The target was a VOC domain-containing protein from Actinomycetota, possibly a single domain of it.

Target sequence: MTGRVVHFEVPFDDADRAKAFYQEAFGWKVEEFPGMDYTIVSSGPTSDQGPTESGYINGGMAPRDAERAFKAPVIVIDVESIDDALKKIGELGGKTAVEKQPVADMGFAAYFTDPEGNVMGLWETAKS

Its site offered nonpolar side chains on strands (F33, I40, V103, M106, W123) and a loop (M36, Y38), with acidic groups at E9, E31, D48 and D105. The binder was a 64-residue minibinder with three helices.

Starting sequence: SKFKNIPGLAKLVYMYVELSKNFKSFEDFKKYIEKGFKGKKEKIYQNFKKFLLEYVKKEFEKRQ

Backbone model:
């Protein structure tokens, strides 16, 4: 359980404007998918295994979501167990924002607020 | 499962499984995906498309 940052989410109000901004400002590779508002972002060189160079983290861009309190950029932290992490977060003065949910058979996601009021994500990779 | 260490692509699999419920058959869904992915030349997205189609095909079989 290292608590690695493995993903980020950037909210947008105007998808084309947001995508163009990050492509032009930083050279981010922005990939849209048919029928989806969700956009995949590569900040650097990427393979099937994720970023290939140290210091790069990949993410997504999605519409703001008031239900999930998705109003600002969110970093997503990898954990071995979301259940254990949320319990510890509660003991430390944070709280669950979005309960653990499966993501197909690939993993699980949850969101919490820290004691400063920031919304953060959690990812747990499913065991084979 | 491939792509489970890439949270964004794993989320897309989930979203496409949900979208697929609006299709009458896997073949209709496959046509939609093949058309929509035509411009995606990169190996990672070609591999993702193949994985996605195989994944959703199994989901349709579960619905039978």
């Amino acid at each position: 359980m290292t608590g690695r940052v493995v993903h980020f989410e950037v909210p947008f109000d105007d998808a084309d404007r947001a995508k163009a901004f990050y492509q032009e400002a930083f050279g981010w590779k922005v990939e849209e998918f048919p029928g989806m508002d969700y956009t995949i972002v590569s900040s650097g060189p990427t393979s099937d295994q994720g970023p290939t160079e140290s210091g790069y983290i990949n993410g997504g861009m999605a519409p703001r979501d008031a239900e999930r309190a998705f109003k600002a950029p969110v970093i997503v932290i990898d954990v071995e167990s979301i259940d254990d992490a949320l319990k510890k977060i509660g003991e430390l003065g944070g709280k669950t924002a979005v309960e653990k949910q499966p993501v197909a058979d690939m993993g699980f996601a949850a969101y919490f607020t820290d004691p400063e009021g920031n919304v953060m994500g959690l990812w747990e990779t499913a065991k084979s | 499962s491939k792509f489970k260490n890439i949270p964004g692509l794993a989320k897309l699999v989930y979203m496409y499984v949900e979208l697929s419920k609006n299709f009458k058959s896997f073949e209709d869904f496959k046509k939609y995906i093949e058309k929509g992915f035509k411009g995606k030349k990169e190996k990672i997205y070609q591999n993702f498309k193949k994985f996605l189609l195989e994944y959703v095909k199994k989901e349709f079989e579960k619905r039978q």

The structures and binding outcomes described here were all computed, not measured. Each variant was made by editing the incumbent, the best binder so far, and was compared with it.

## Variant 1: Y16F and G36S

Binder Y16, in helix 1, touched target M36 and hydrogen-bonded to the backbone of P34, which binder G36 in helix 2 grazed. The pair of edits was predicted to weaken binding greatly. F16 met target F33 and M36, and S36 rested against P34. Losing the hydroxyl's hydrogen bond may have mattered, though neither edit was tested alone.

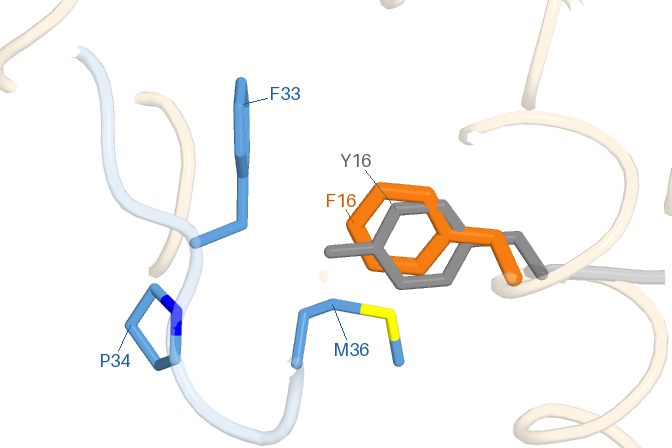
Y16F beside target F33, P34 and M36, with the old side chain gray, the new one orange and target residues blue. These views use one predicted model apiece and draw its polar contacts as dashes; the description keeps to bonds found in a majority of the models.

## Variant 2: A10L

Binder A10, in helix 1, lay against target M106 and W123. The calculation strongly disfavored leucine. The pose shifted, L10 met target Q101, and binder L9 and L12 left target I40. There was probably too little room for the larger side chain.

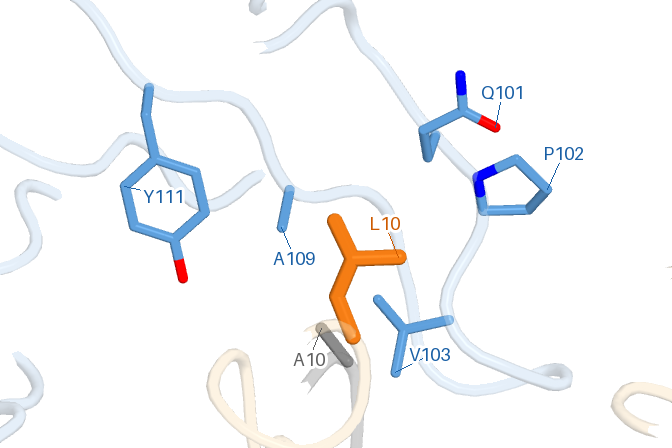
A10L with the binders superposed, near target Q101, V103 and Y111.

## Variant 3: P7I

Early in helix 1, binder P7 contacted target H7 and W123. With isoleucine the modelled interaction got stronger, and this variant became the incumbent. I7 kept both partners, while binder K11 gained a salt bridge to target E9 and a hydrogen bond to Y111. Although binder A10 lost target W123, the branched hydrocarbon may have seated the helix better.

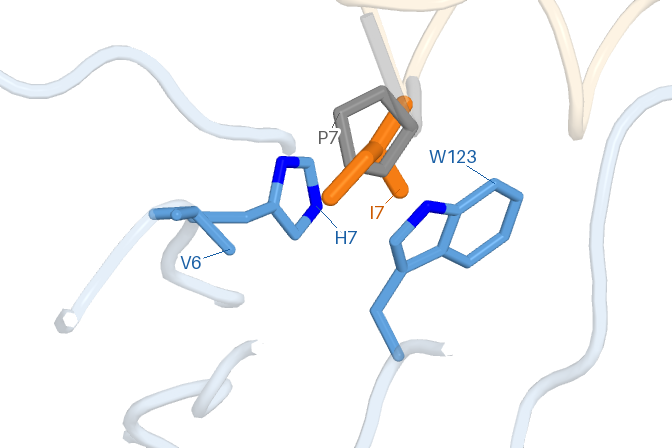
P7I beside target V6, H7 and W123.

## Variant 4: L12V and F37V

Binder L12, in helix 1, nestled among target F33, M36, Y38 and I40; binder F37, in helix 2, touched F33 and P34. The modelled interaction became much weaker. V12 kept its neighbors, but binder V37 and L9 lost target F33. The smaller side chains probably filled this hydrophobic patch less completely.

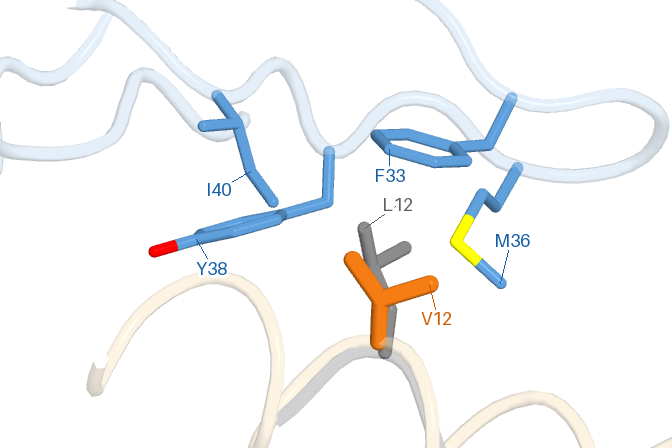
L12V among target F33, M36, Y38 and I40.

## Variant 5: L12F and Y45H

Binder L12 occupied that same patch, while Y45 in helix 3 lay along target E31 to F33 and hydrogen-bonded to the E32 backbone. These edits were heavily disfavored by the calculation. No reliable pose emerged, so crowding at position 12 and a lost bond at 45 remained conjectures.

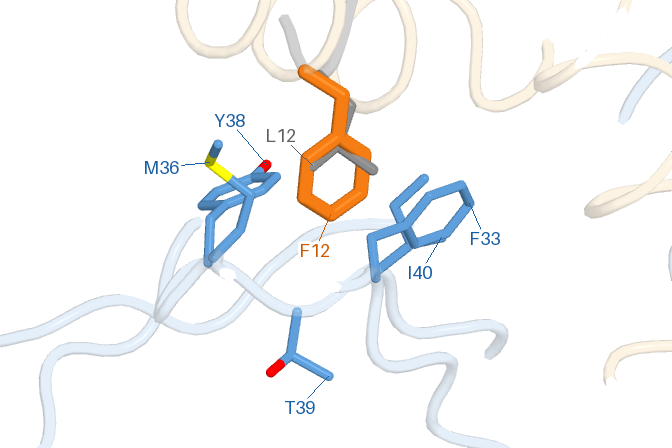
L12F with target F33, M36, Y38 and I40.

## Variant 6: I7E and K40S

Binder I7 touched target H7 and W123, and the binder's loop residue K40 brushed target E32. Predicted binding fell sharply. E7 lay against target V6, H7 and W123, where shielding a carboxylate from water was plausibly costly, though K40S may have contributed.

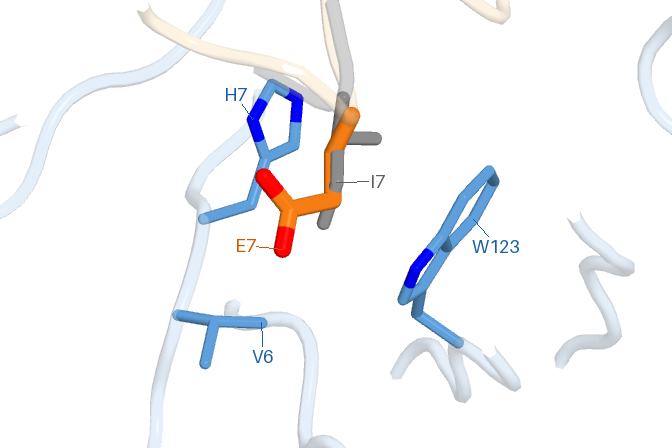
I7E beside target V6, H7 and W123.

## Variant 7: G8F and K11R

In helix 1, binder G8 skimmed target H7, Y38 and I40, while K11 engaged target E9, Y38 and Y111. The edits were predicted to weaken binding severely, and the binder could not be placed with confidence. A phenyl ring may not have fitted where glycine faced the target, but no contacts were available to confirm this.

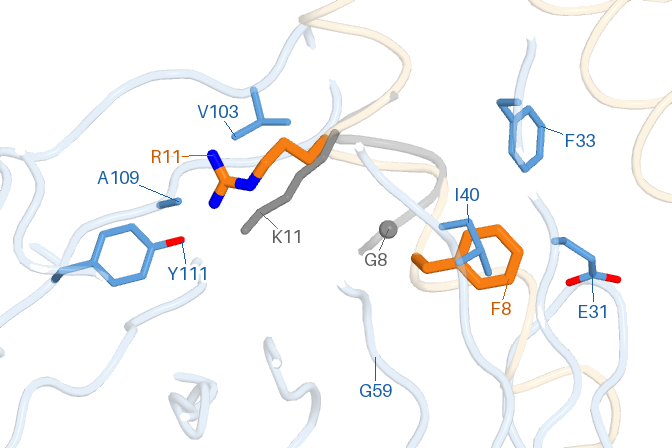
G8F and K11R superposed on the earlier pose, near target F33, I40, V103 and Y111.

## Variant 8: M15I

Binder M15, in helix 1, reached target M36 and Y38. Isoleucine was disfavored by the calculation. I15 retained only M36, which binder L19 no longer touched. Methionine's longer, flexible chain seemed better able to span this loop.

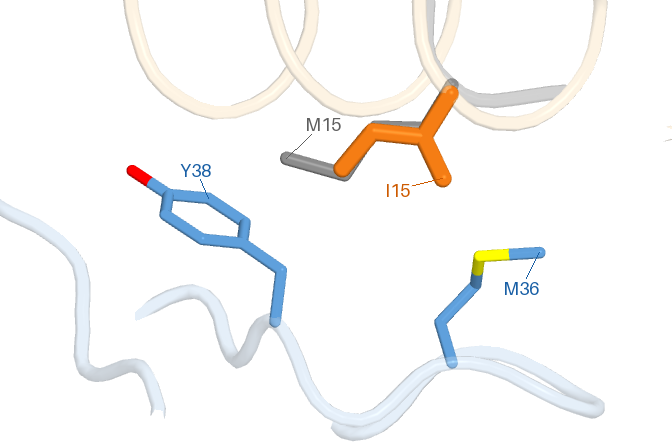
M15I beside target M36 and Y38.

## Variant 9: N5G and I6N

In the binder's opening loop, N5 grazed target Q49 and I6 leaned on target D48. The edits were predicted to strengthen binding, and both were carried forward. N6 hydrogen-bonded to the target's S47 backbone and touched G50, while binder K2 gained a salt bridge to D48. Glycine's flexibility and asparagine's amide may together have suited this polar target loop.

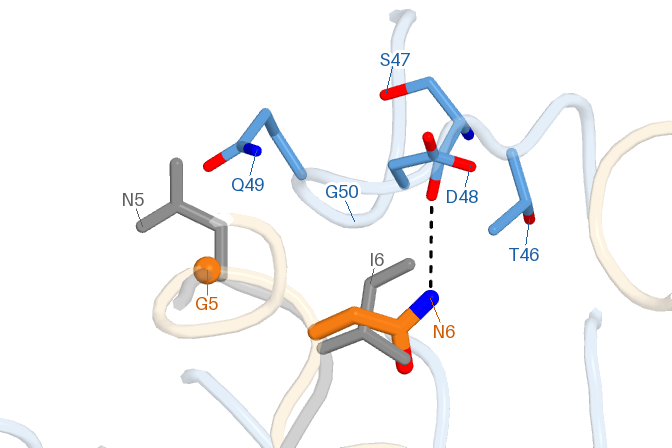
N5G and I6N along target T46 to G50.

## Variant 10: I44V

Binder I44, in helix 3, contacted target S47. Valine left predicted binding about the same, and the incumbent stayed. V44 only brushed target D48, suggesting that this peripheral contact contributed little.

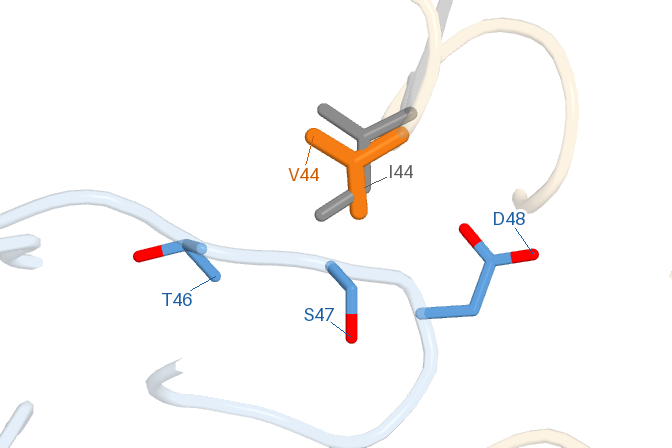
I44V near target T46, S47 and D48.

## Variant 11: K2H and F51W

Binder K2 paired with target D48 and made a backbone hydrogen bond to Q49; F51, in helix 3, touched target M106. The modelled interaction got weaker. H2 merely grazed Q49, W51 kept M106, and binder L12 lost target Y38. The bulkier ring may have disturbed the packing, but the two edits' effects could not be separated.

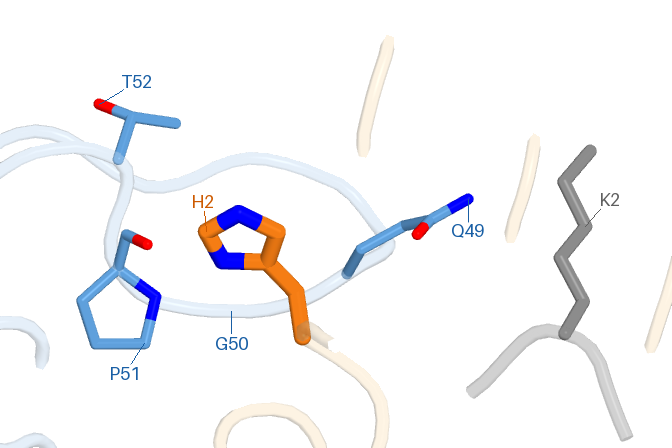
K2H with the binders superposed, near target Q49 to T52.

## Variant 12: V13E

Binder V13, in helix 1, sat against target A104 and M106. Glutamate was predicted to weaken binding greatly. E13 kept those neighbors but lay close to target D105, and binder L12 lost target M36 and Y38. Repulsion between the acids and partial burial of a charge were likely causes.

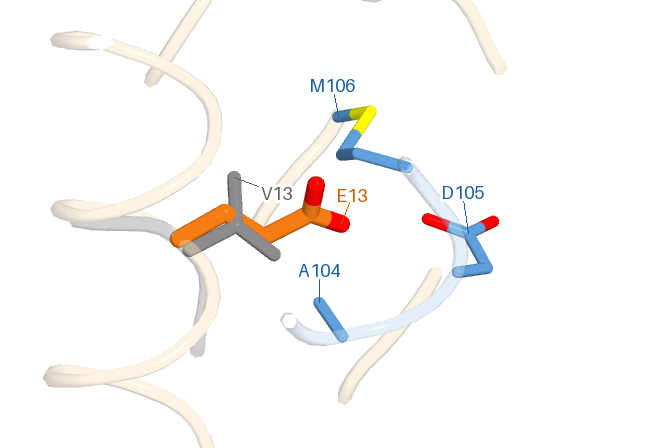
V13E beside target A104, D105 and M106.

## Variant 13: K2N and K50I

Binder K2 engaged target D48 and Q49, whereas K50 in helix 3 had no lasting partner on the target. The calculation favored this variant, which became the incumbent. N2 lightly touched target Q49 and M106, I50 stayed off the interface, and binder Y55 gained contact with M106. The salt bridge was evidently dispensable, but the contacts did not clearly explain the gain.

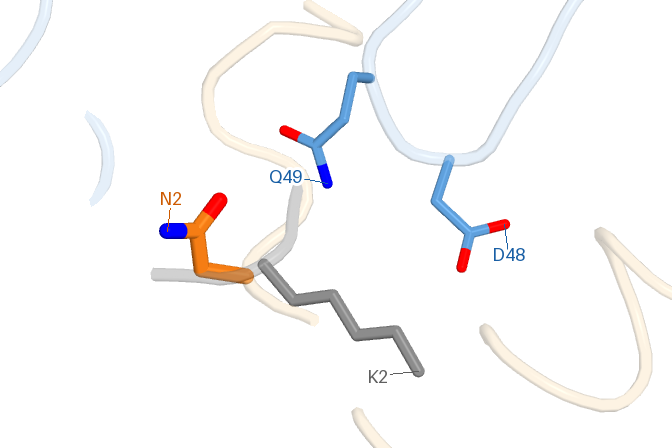
K2N near target D48 and Q49.

## Variant 14: N2Y and K11I

Binder N2 skimmed target Q49 and M106; K11 bonded to target E9 and Y111 and lay against Y38 and V103. Predicted binding weakened. Y2 gained hydrogen bonds to target D48 and Q49, but I11 retained only Y38. The loss of lysine's polar interactions probably outweighed the additions.

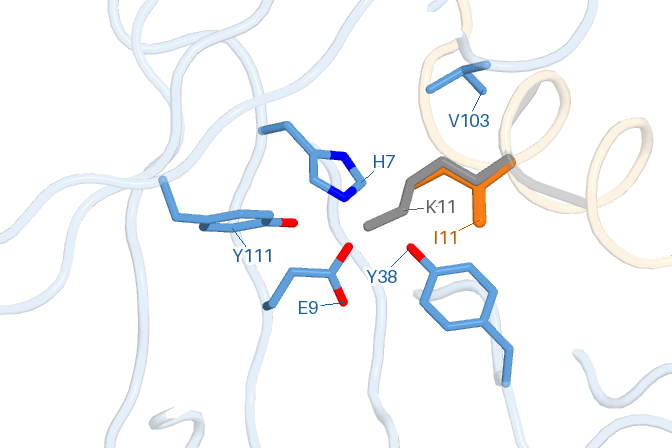
K11I among target E9, Y38, V103 and Y111.

## Variant 15: I7G and Y16M

Binder I7 covered target V6, H7 and W123, while Y16 touched target M36 and hydrogen-bonded to the P34 backbone. The calculation strongly disfavored the pair and gave no dependable pose. Stripping contacts from two well-separated points on helix 1 was a plausible explanation.

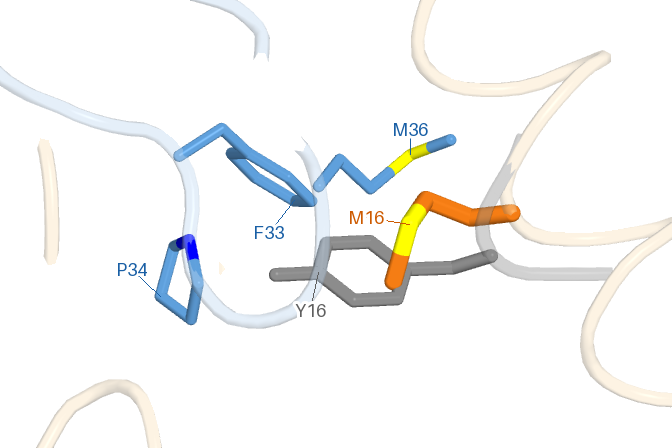
Y16M with target F33, P34 and M36.

## Variant 16: F37Y and N47L

Binder F37 rested on target F33 and P34, and N47 in helix 3 brushed target D48. Together the edits made the modelled interaction weaker. Y37 kept both partners and L47 had no consistent one, while binder K4 lost target T125 and Y55 lost target M106. The contacts at the edited positions offered no clear reason.

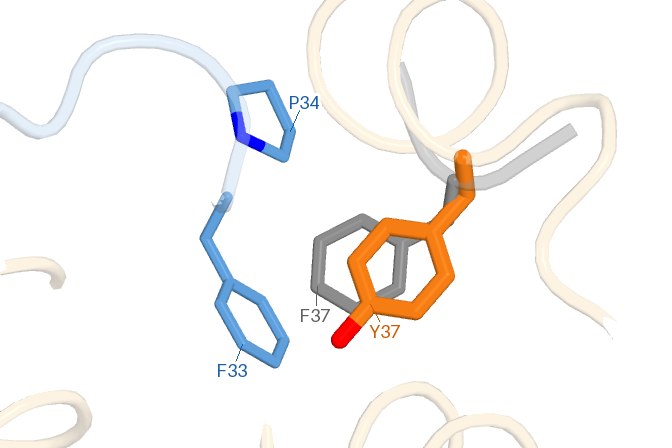
F37Y beside target F33 and P34.

## Variant 17: K4Y and N6D

In the opening loop, binder K4 contacted target M106 and T125; N6 bonded to the target's S47 backbone and touched Q49 and G50. This variant was disfavored by the calculation. Y4 made no persistent contact, and D6 only grazed target D48. Aspartate lacks asparagine's side-chain hydrogen-bond donor and may have been repelled by D48, although either edit could have been responsible.

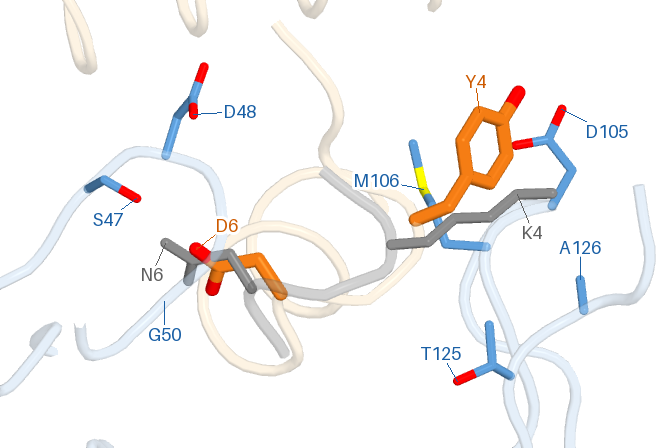
K4Y and N6D near target S47, D48, M106 and T125.

## What the target favored

The best design was variant 13, carrying K2N, N5G, I6N, P7I and K50I. The calculation favored it far above the start and modelled its interface with confidence.

Final sequence: SNFKGNIGLAKLVYMYVELSKNFKSFEDFKKYIEKGFKGKKEKIYQNFKIFLLEYVKKEFEKRQ

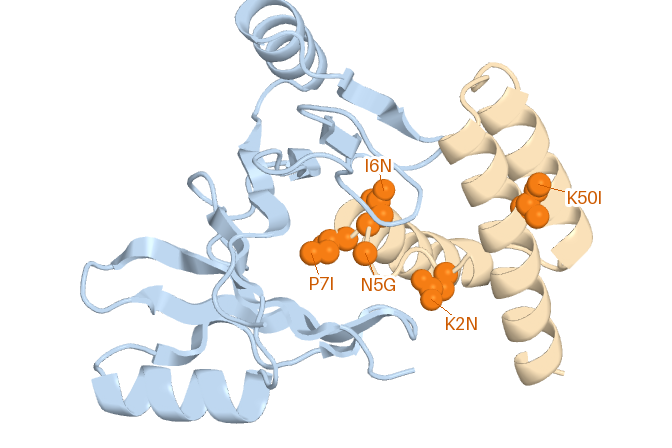
The final complex, with the target pale blue, the binder pale orange and side chains that differ from the start as orange spheres.

The predictions favored a closely fitted, mostly nonpolar face on binder helix 1. It placed isoleucine at 7 against target V6, H7 and W123; a small residue at 10 and an uncharged one at 13 beside target M106; leucine at 12 in the target's F33 patch; and methionine at 15 across target M36 and Y38.

Paired edits gave less certain support for keeping glycine at 8, lysine at 11 opposite target E9 and Y111, and the binder aromatics Y16, F37 and Y45 around target E31 to M36. In the opening loop, the predictions favored glycine at 5 with asparagine at 6, alongside the original lysine at 4, and required no salt bridge from position 2.

The calculation disfavored variants that added bulk at binder positions 8, 10 or 12, shrank the hydrophobic side chains at 7, 12 or 37, or placed acids at 6, 7 or 13, where they met nonpolar surface or the target's own carboxylates.